How does an antibody grip a surface where greasy and charged side chains lie side by side? The site on this target, a stress-response A/B barrel domain-containing protein from Microbotryomycetes, spans helices and strands and mixes methionine, isoleucine and valine with arginine and glutamate. Covering nonpolar groups usually pays, whereas burying a charge without a partner is costly.

The target sequence is: MVVHHIVLFKLKPELTQEQRDTFLPICQEGLAKVPYGTSDAMGPPIYDAKAAGYEYGLYRQLKDIEEFQAYRACPEHMSLITGIVAERVAEMVSFQIEA

The starting antibody Fv is: VH: QVQLVQSGAEVKKPGSSVKVSCKASGGSLSVYIINWVRQAPGQGLEWMGGITELTREINYAQKFQGRVTITADKSTSTAYMELSSLRSEDTAVYYCARTPFFGPPPDDGEDVWGQGTTVTVSS VL: QSVLTQPPSASGTPGQRVTISCSGSSSNSRRYFINWYQQLPGTAPKLLIYDHKPAPSGVPDRFSGSKSGTSASLAISGLQSEDEADYYCAALDVRTEHMVFGGGIKLTVL

In silico complex, binder last:
């Protein structure tokens, strides 16, 4: 069954405007290097008022749970986690469905 | 380099509580699970629970549910574990350990354990 | 909740290959990572194997892990005297983030 992987981000309030503005393109560049998953979408919410303060969402498809585990564990993904996510993200939600 | 430095040894009476701290130096805790694991004298490792700060997720082993409280303070990069209603069988070394929630440790990172905190419960 | 069972001890001689086992009643390769930890006397544990792969940096190639059905194994080839330690398997449930340790096994190098 396909895994639909969803992540929502709140950025740290103390970031400079440049750090806030570059979050999306840096994440997109890094995700492009990850060898697992397809159908990427990443961007801000259409409706801020209903987004509970989350500033960006990420969607990615993995073909099954085994590919999702490989995605989580690969060096390219971990570099994003220990790099820009650790540096700039204050809070996140990680949510996956099988369908 | 990340190091986890724990608070000092404690001697406690039965029925009291203990709160052990675990401070990260040289890095952030936010993207890792901070686990609490104890080891009674001559015994094996026992997972008590863990916290992931970025996802605000806290999980407790069923054995400790209701007696353990795990928290974290972002501003000080410190995690805490409090165990209440202490008994003599709670005498143990208590470790904090970060583990990668999202996969194996990265090439430049390690699975890091604190030095351990000895808690002695005696009447 | 999973229970992980390990024999209490094992032994070997220098240069030998030793296999240390870990048996689980509810292990599922899709849902659980099985980790291995080494604990030298008087020290905190150290991660050797993440699931079936060596932890990054610092773990000799002679340590390897495997997983089959309800059990997992840690193999140590070319056994050395400094490998004398306690070894723990641990199951990490990736859905719930719960962890459980096996009872541990004392490896003696004769």
């Amino acid at each position: 069954m396909v895994v639909h992987h969803i992540v929502l981000f709140k950025l740290k309030p103390e970031l400079t405007q440049e750090q806030r503005d570059t979050f999306l393109p840096i994440c997109q560049e890094g995700l492009a290097k990850v060898p697992y998953g397809t159908s990427d979408a990443m961007g801000p919410p259409i409706y801020d008022a209903k987004a509970a303060g989350y500033e960006y969402g990420l969607y990615r498809q993995l073909k099954d749970i085994e590919e999702f585990q490989a995605y989580r564990a690969c060096p390219e993904h971990m570099s994003l986690i220990t790099g820009i996510v650790a540096e700039r993200v204050a809070e996140m939600v990680s949510f996956q469905i099988e369908a | 380099q990340v190091q986890l430095v724990q608070s000092g040894a404690e001697v406690k009476k039965p029925g009291s509580s203990v709160k052990v701290s675990c401070k990260a130096s040289g890095g952030s805790l936010s993207v890792y699970i901070i686990n609490w694991v104890r080891q009674a004298p001559g015994q094996g490792l026992e997972w008590m629970g863990g916290i992931t700060e970025l996802t605000r997720e806290i999980n407790y082993a069923q054995k400790f549910q209701g007696r353990v409280t795990i928290t974290a303070d972002k501003s000080t990069s410190t995690a805490y574990m409090e165990l209440s209603s202490l008994r003599s069988e709670d005498t143990a070394v208590y470790y904090c350990a970060r583990t990668p929630f999202f996969g194996p440790p990265p090439d430049d990172g390690e699975d890091v354990w604190g030095q351990g905190t000895t808690v002695t419960v005696s009447s | 909740q999973s229970v992980l069972t390990q024999p209490p001890s094992a032994s070997g001689t220098p240069g030998q290959r030793v296999t240390i086992s870990c048996s689980g009643s509810s292990s599922n390769s899709r849902r659980y990572f099985i980790n291995w930890y080494q604990q030298l006397p008087g020290t905190a544990p150290k991660l050797l194997i993440y699931d079936h792969k060596p932890a990054p940096s610092g773990v000799p190639d002679r340590f390897s892990g495997s997983k089959s059905g309800t059990s997992a194994s840690l193999a140590i080839s070319g056994l050395q005297s400094e490998d004398e330690a306690d070894y723990y398997c641990a199951a990490l449930d990736v859905r719930t983030e719960h962890m459980v340790f096996g009872g541990g096994i004392k490896l003696t190098v004769l």

Binder residues are marked HC (heavy chain) or LC (light chain), and unmarked residues belong to the target. Numbering is sequential along each chain. However plausible, the structures and binding effects here are all predictions, not measurements.

## Variant 1

If you try HC L54I with LC V94I, what would you anticipate for binding? An improvement is predicted, and this becomes the running best.

In CDR-H2, HC I54 keeps leucine's backbone hydrogen bond to M92 and its contacts with V89, E91 and M92, giving up A90. In CDR-L3, LC V94 only grazes Q69 and R72, while the longer isoleucine settles against Q69. Better nonpolar fit may explain the gain, though either swap could be responsible.

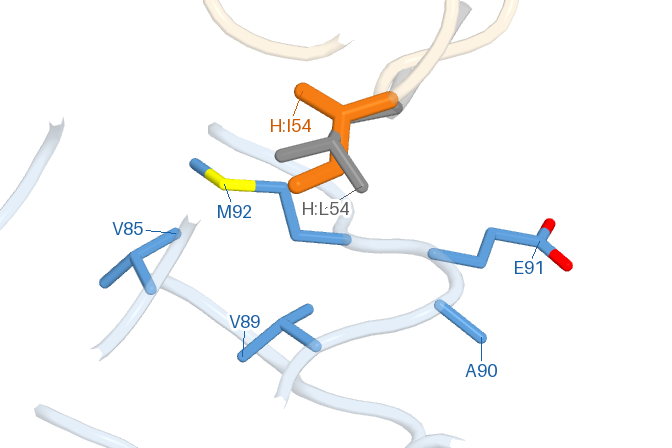
HC L54I beside V89, E91 and M92, with the old side chain gray, the new one orange and target residues blue. Only one of the repeated predictions is pictured each time, with dashes for its possible hydrogen bonds; only those that persist from model to model count as bonds in the text.

## Variant 2

How does a variant with HC P100L, HC F102Y and HC G103A stack up against the running best? It comes out ahead in predicted binding, and all three swaps stay.

These CDR-H3 positions converge on the helical M78. HC L100 reaches it where proline has no lasting contact, HC Y102 adds it to the existing R72 contact, and HC A103 lies against A73 and M78, which glycine merely brushes. Together they probably bury more of the greasy methionine.

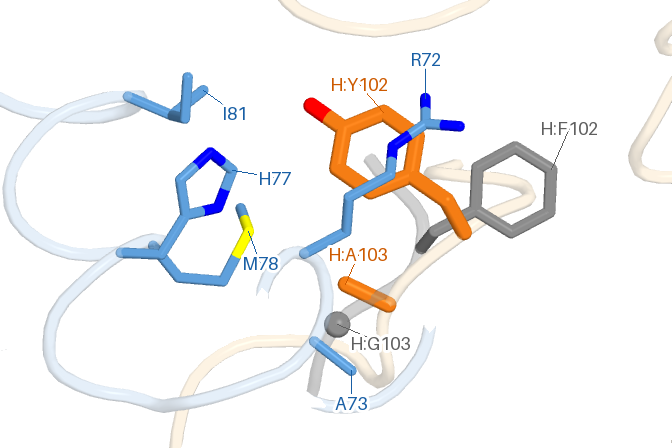
HC F102Y and HC G103A near R72, A73 and M78.

## Variant 3

With HC P104E and LC P56F, would the binder hold on more firmly? No, it is predicted to hold less firmly, and both swaps are dropped.

HC 104 skims A73 as either residue, and LC 56 in CDR-L2 never engages the target steadily. The contacts do not explain the decline.

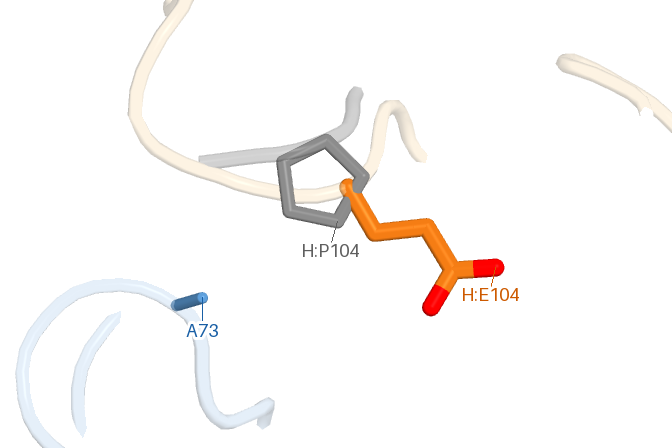
HC P104E next to A73.

## Variant 4

Do LC R30K, LC P54R and LC M99E improve recognition of the target? Yes, predicted recognition improves, and the trio is carried forward.

In CDR-L1, LC K30 still rests on I65 but lacks arginine's salt bridge to E98 and the backbone hydrogen bond to Q69. The other two positions make no steady contact before or after. The pose shifts, and HC A103 leaves A73 and M78. These losses leave the gain unexplained.

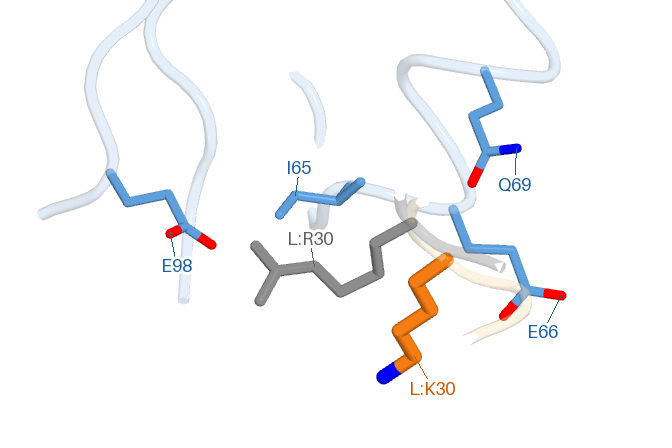
LC R30K with I65, E66, Q69 and E98.

## Variant 5

In the model, does HC T55E tighten or loosen the complex? It tightens the modelled complex and joins the running best.

HC T55 in CDR-H2 leans on M92, whereas glutamate only grazes M92 and S94. Over in CDR-H3, however, HC F101 gains a backbone hydrogen bond to Q69 and contact with A73 and M78. The benefit therefore seems indirect, through better seating of that loop.

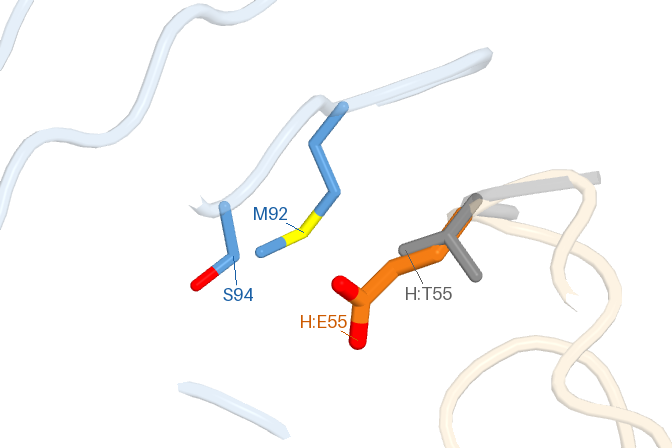
HC T55E beside M92 and S94.

## Variant 6

What would you expect from trying HC F101Q with HC P104E? Predicted binding declines sharply, so variant 5 remains the running best.

HC F101 nestles among R72, A73, H77, M78 and I81 while its backbone bonds to Q69. Glutamine keeps none of this, and HC 104 loses its faint touch on M78. The pose shifts: HC Y102 gains R72, but HC Y32 leaves T82, HC L100 leaves I81 and HC P106 leaves M78. A polar amide probably replaces the ring poorly, though the two swaps cannot be separated here.

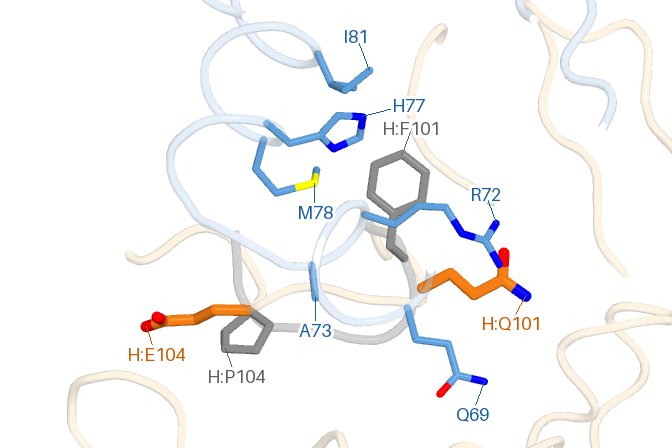
HC F101Q and HC P104E with Q69, R72, H77, M78 and I81.

## Variant 7

Where does the combination of HC I34V, HC P104E and HC P105E stand against the running best? It falls behind in predicted binding and is set aside.

Both prolines lightly touch M78. In a shifted pose, HC E104 instead meets A73 and forms a backbone hydrogen bond with it, while HC E105 brushes P75. HC 34 stays off the interface. HC Y102 gains R72 and M78, but HC L100 loses M78 and I81 and HC Y32 loses T82, apparently a poor trade.

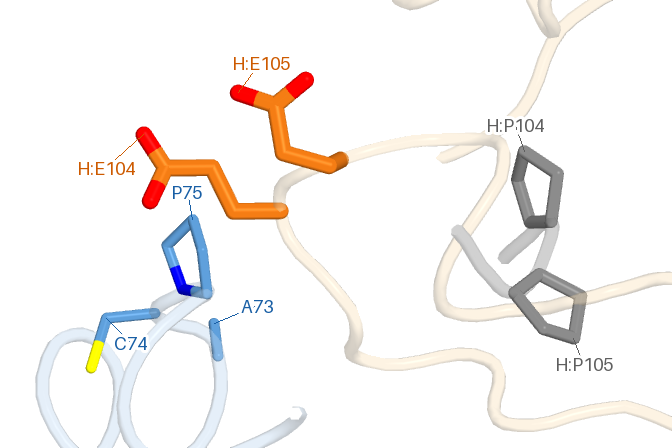
HC P104E and HC P105E near A73, C74 and P75, with the old binder laid onto the new pose.

## Variant 8

Would HC I33L, HC F101Q and HC P105E give a firmer hold? No, the computed hold is weaker, and none is kept.

This time HC Q101 lies against R72 and hydrogen-bonds to it, but the phenylalanine's other contacts vanish. HC 105 remains marginal, HC 33 makes no steady contact, and HC V31 picks up V85. A polar bond seems not to repay the loss of broad aromatic contact, although the companion swaps may contribute.

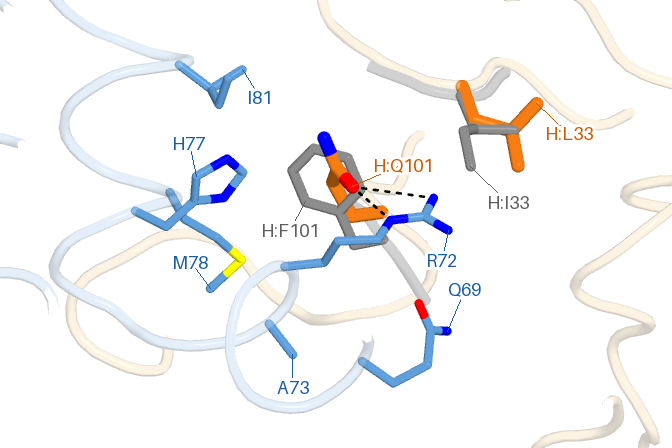
HC F101Q and HC I33L with R72, A73, H77, M78 and I81.

## Variant 9

Is the target better recognized with HC P106I, LC R31L and LC R54Y? No, predicted recognition is far worse, and the running best stands.

HC I106 meets M78 just as proline does. LC L31 cannot form arginine's salt bridge to E98 and only skims Q69, while LC 54 loses a glancing contact with Y36. As the pose moves, HC A103 gains A73, but HC Y32 loses T82, HC L100 loses I81 and HC F101 loses its bond to Q69. The missing charge pair is one plausible cause.

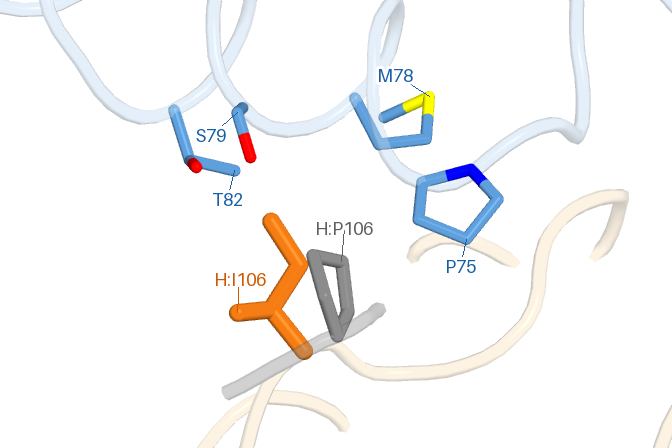
HC P106I near P75, M78, S79 and T82.

## Variant 10

Do HC S30A, HC I54F and LC K30F tighten or loosen the modelled complex? They loosen it greatly and are discarded.

HC F54 spreads onto V85 and A90 but forfeits the backbone hydrogen bond to M92, perhaps because the bulky ring holds the backbones apart. HC 30 and LC 30 lose faint contacts with A86 and I65, respectively. HC Y102 and HC P105 gain contacts, yet HC R56 stops lying against E91 and HC F101 loses Q69 and A73. Touching more residues need not mean fitting better.

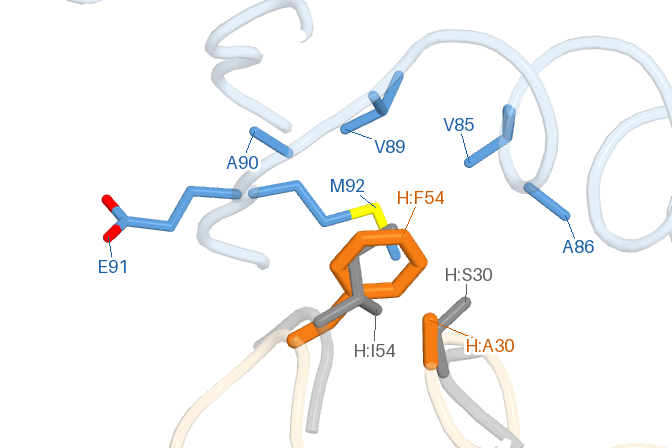
HC I54F and HC S30A with V85, A86, A90 and M92.

## Variant 11

If you try HC T99I alone, what outcome would you anticipate? The prediction is a decline in binding, so threonine stays.

Neither side chain has a steady target contact, yet nearby HC F101 loses its bond to Q69 and its hold on A73 and M78. Threonine may help position CDR-H3 from behind the interface.

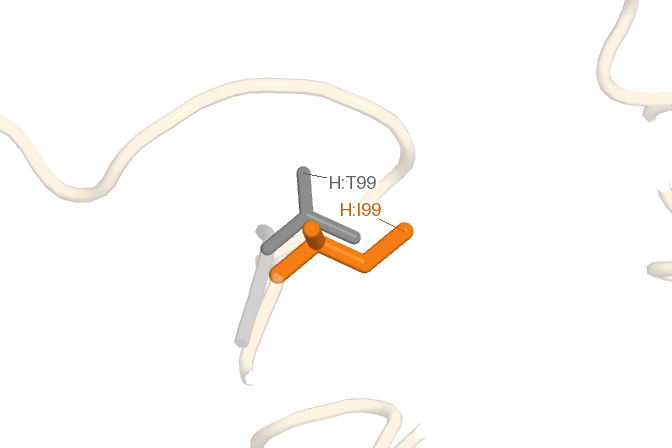
HC T99I, with no target residue close enough to draw.

## Variant 12

How does HC L100F compare with the running best? It trails in predicted binding, and leucine is retained.

The ring keeps M78 and I81 and adds T82, while HC V31 gains V85 and HC Y102 gains R72. Next door, however, HC F101 loses A73, H77 and its Q69 bond. The larger side chain probably gains ground at its neighbour's expense.

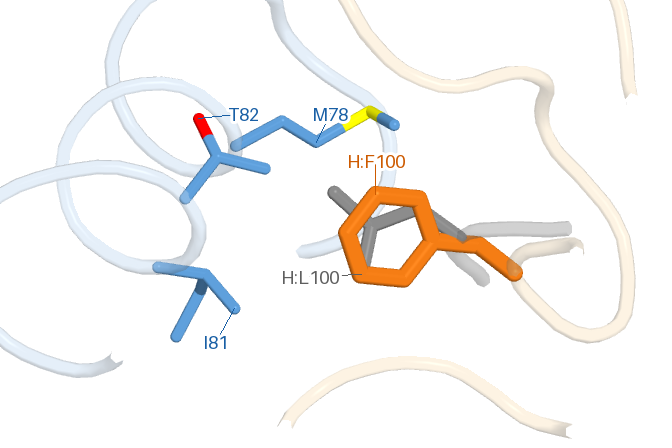
HC L100F beside M78, I81 and T82.

## Variant 13

Would HC P104E on its own make the binder grip more firmly? No, the predicted grip is much weaker, and proline stays.

Either residue only brushes M78. Elsewhere HC Y102 gains R72, but HC Y32 parts from T82, HC L100 from I81 and the HC F101 backbone from Q69. Every variant with this swap fares worse, suggesting that proline's rigidity shapes the loop or that a negative charge is unwelcome here.

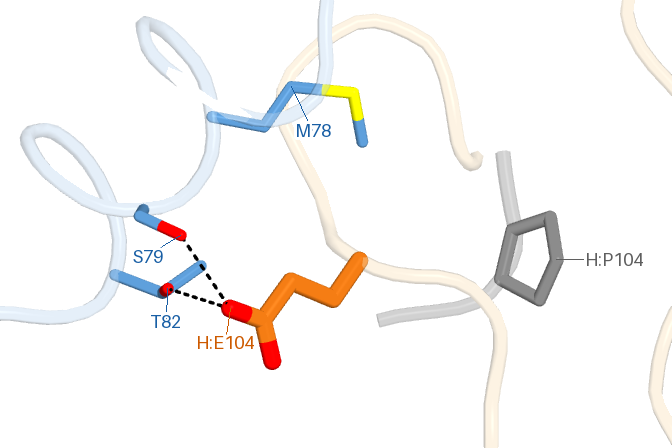
HC P104E near M78, S79 and T82, with the old binder laid onto the new pose.

## Variant 14

Do HC S30L and HC I54K confer better recognition? No, predicted recognition worsens greatly, and neither is adopted.

Beforehand, HC S30 grazes A86 and HC I54 sits against V89, E91 and M92. The variant cannot be placed reliably on the target, so its contacts are unknown. A charged lysine may suit this partly greasy spot poorly despite nearby E91, but its effect is not isolated.

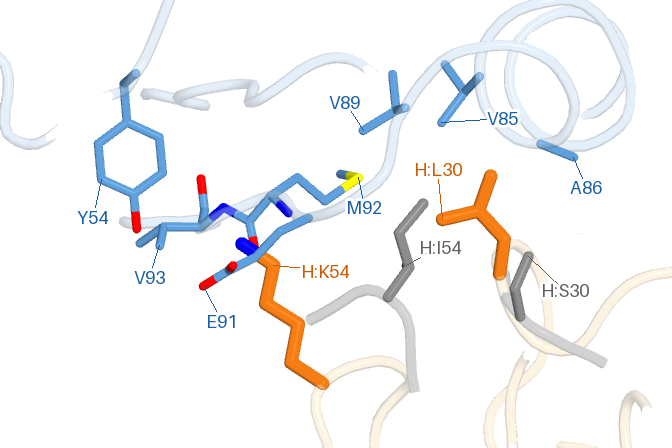
HC I54K and HC S30L near A86, V89, E91 and M92, with the variant laid onto the earlier design's pose.

## Variant 15

Does HC I54A make the modelled complex tighter or looser? It is predicted to be far looser, so isoleucine remains.

Alanine preserves the backbone hydrogen bond to M92, but its methyl group no longer fills the space against V89, E91 and M92. This lone swap suggests that the bond needs side-chain packing alongside it.

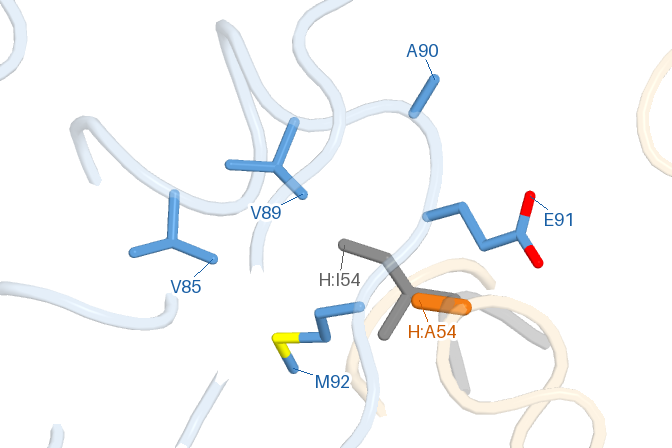
HC I54A beside V89, E91 and M92.

## What the predictions favor

The overall best is variant 5, predicted to bind far better than the start. It carries HC L54I, HC T55E, HC P100L, HC F102Y and HC G103A, together with LC R30K, LC P54R, LC V94I and LC M99E.

Its sequence is: VH: QVQLVQSGAEVKKPGSSVKVSCKASGGSLSVYIINWVRQAPGQGLEWMGGITEIEREINYAQKFQGRVTITADKSTSTAYMELSSLRSEDTAVYYCARTLFYAPPPDDGEDVWGQGTTVTVSS VL: QSVLTQPPSASGTPGQRVTISCSGSSSNSKRYFINWYQQLPGTAPKLLIYDHKRAPSGVPDRFSGSKSGTSASLAISGLQSEDEADYYCAALDIRTEHEVFGGGIKLTVL

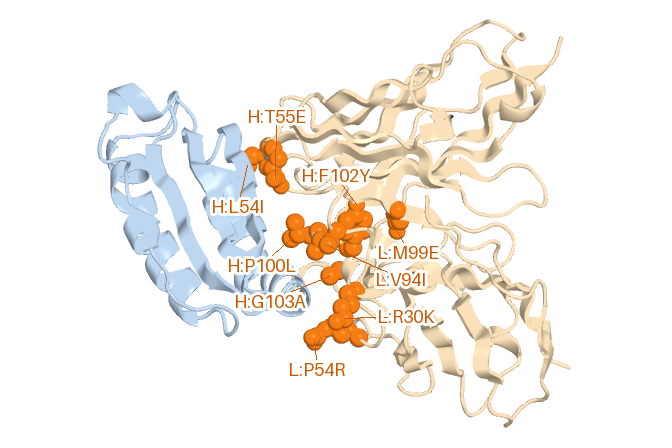
The final complex, with the target pale blue, the binder pale orange and side chains that differ from the start as orange spheres.

At the target's strand, the predictions favor a medium-sized, branched nonpolar residue, HC I54, that covers V89 and M92 while keeping the backbone hydrogen bond. On the helices, they favor an aromatic HC F101 among R72, A73, H77, M78 and I81, with aliphatic HC L100 beside it and HC P106 on M78. HC V31, HC Y32, LC F33 and LC I94 extend this largely nonpolar cover. Complementary charges complete the interface: HC R56 with E91, LC R31 with E98 and LC E97 with R72.

They also favor keeping HC E55, HC T99 and HC P104, which touch little or nothing but appear to help seat HC F101. The clearest swaps to avoid are alanine at HC 54, isoleucine at HC 99, phenylalanine at HC 100 and glutamate at HC 104. Phenylalanine or lysine at HC 54, glutamine at HC 101 and leucine at LC 31 also look unfavorable, though that evidence comes only from combined swaps.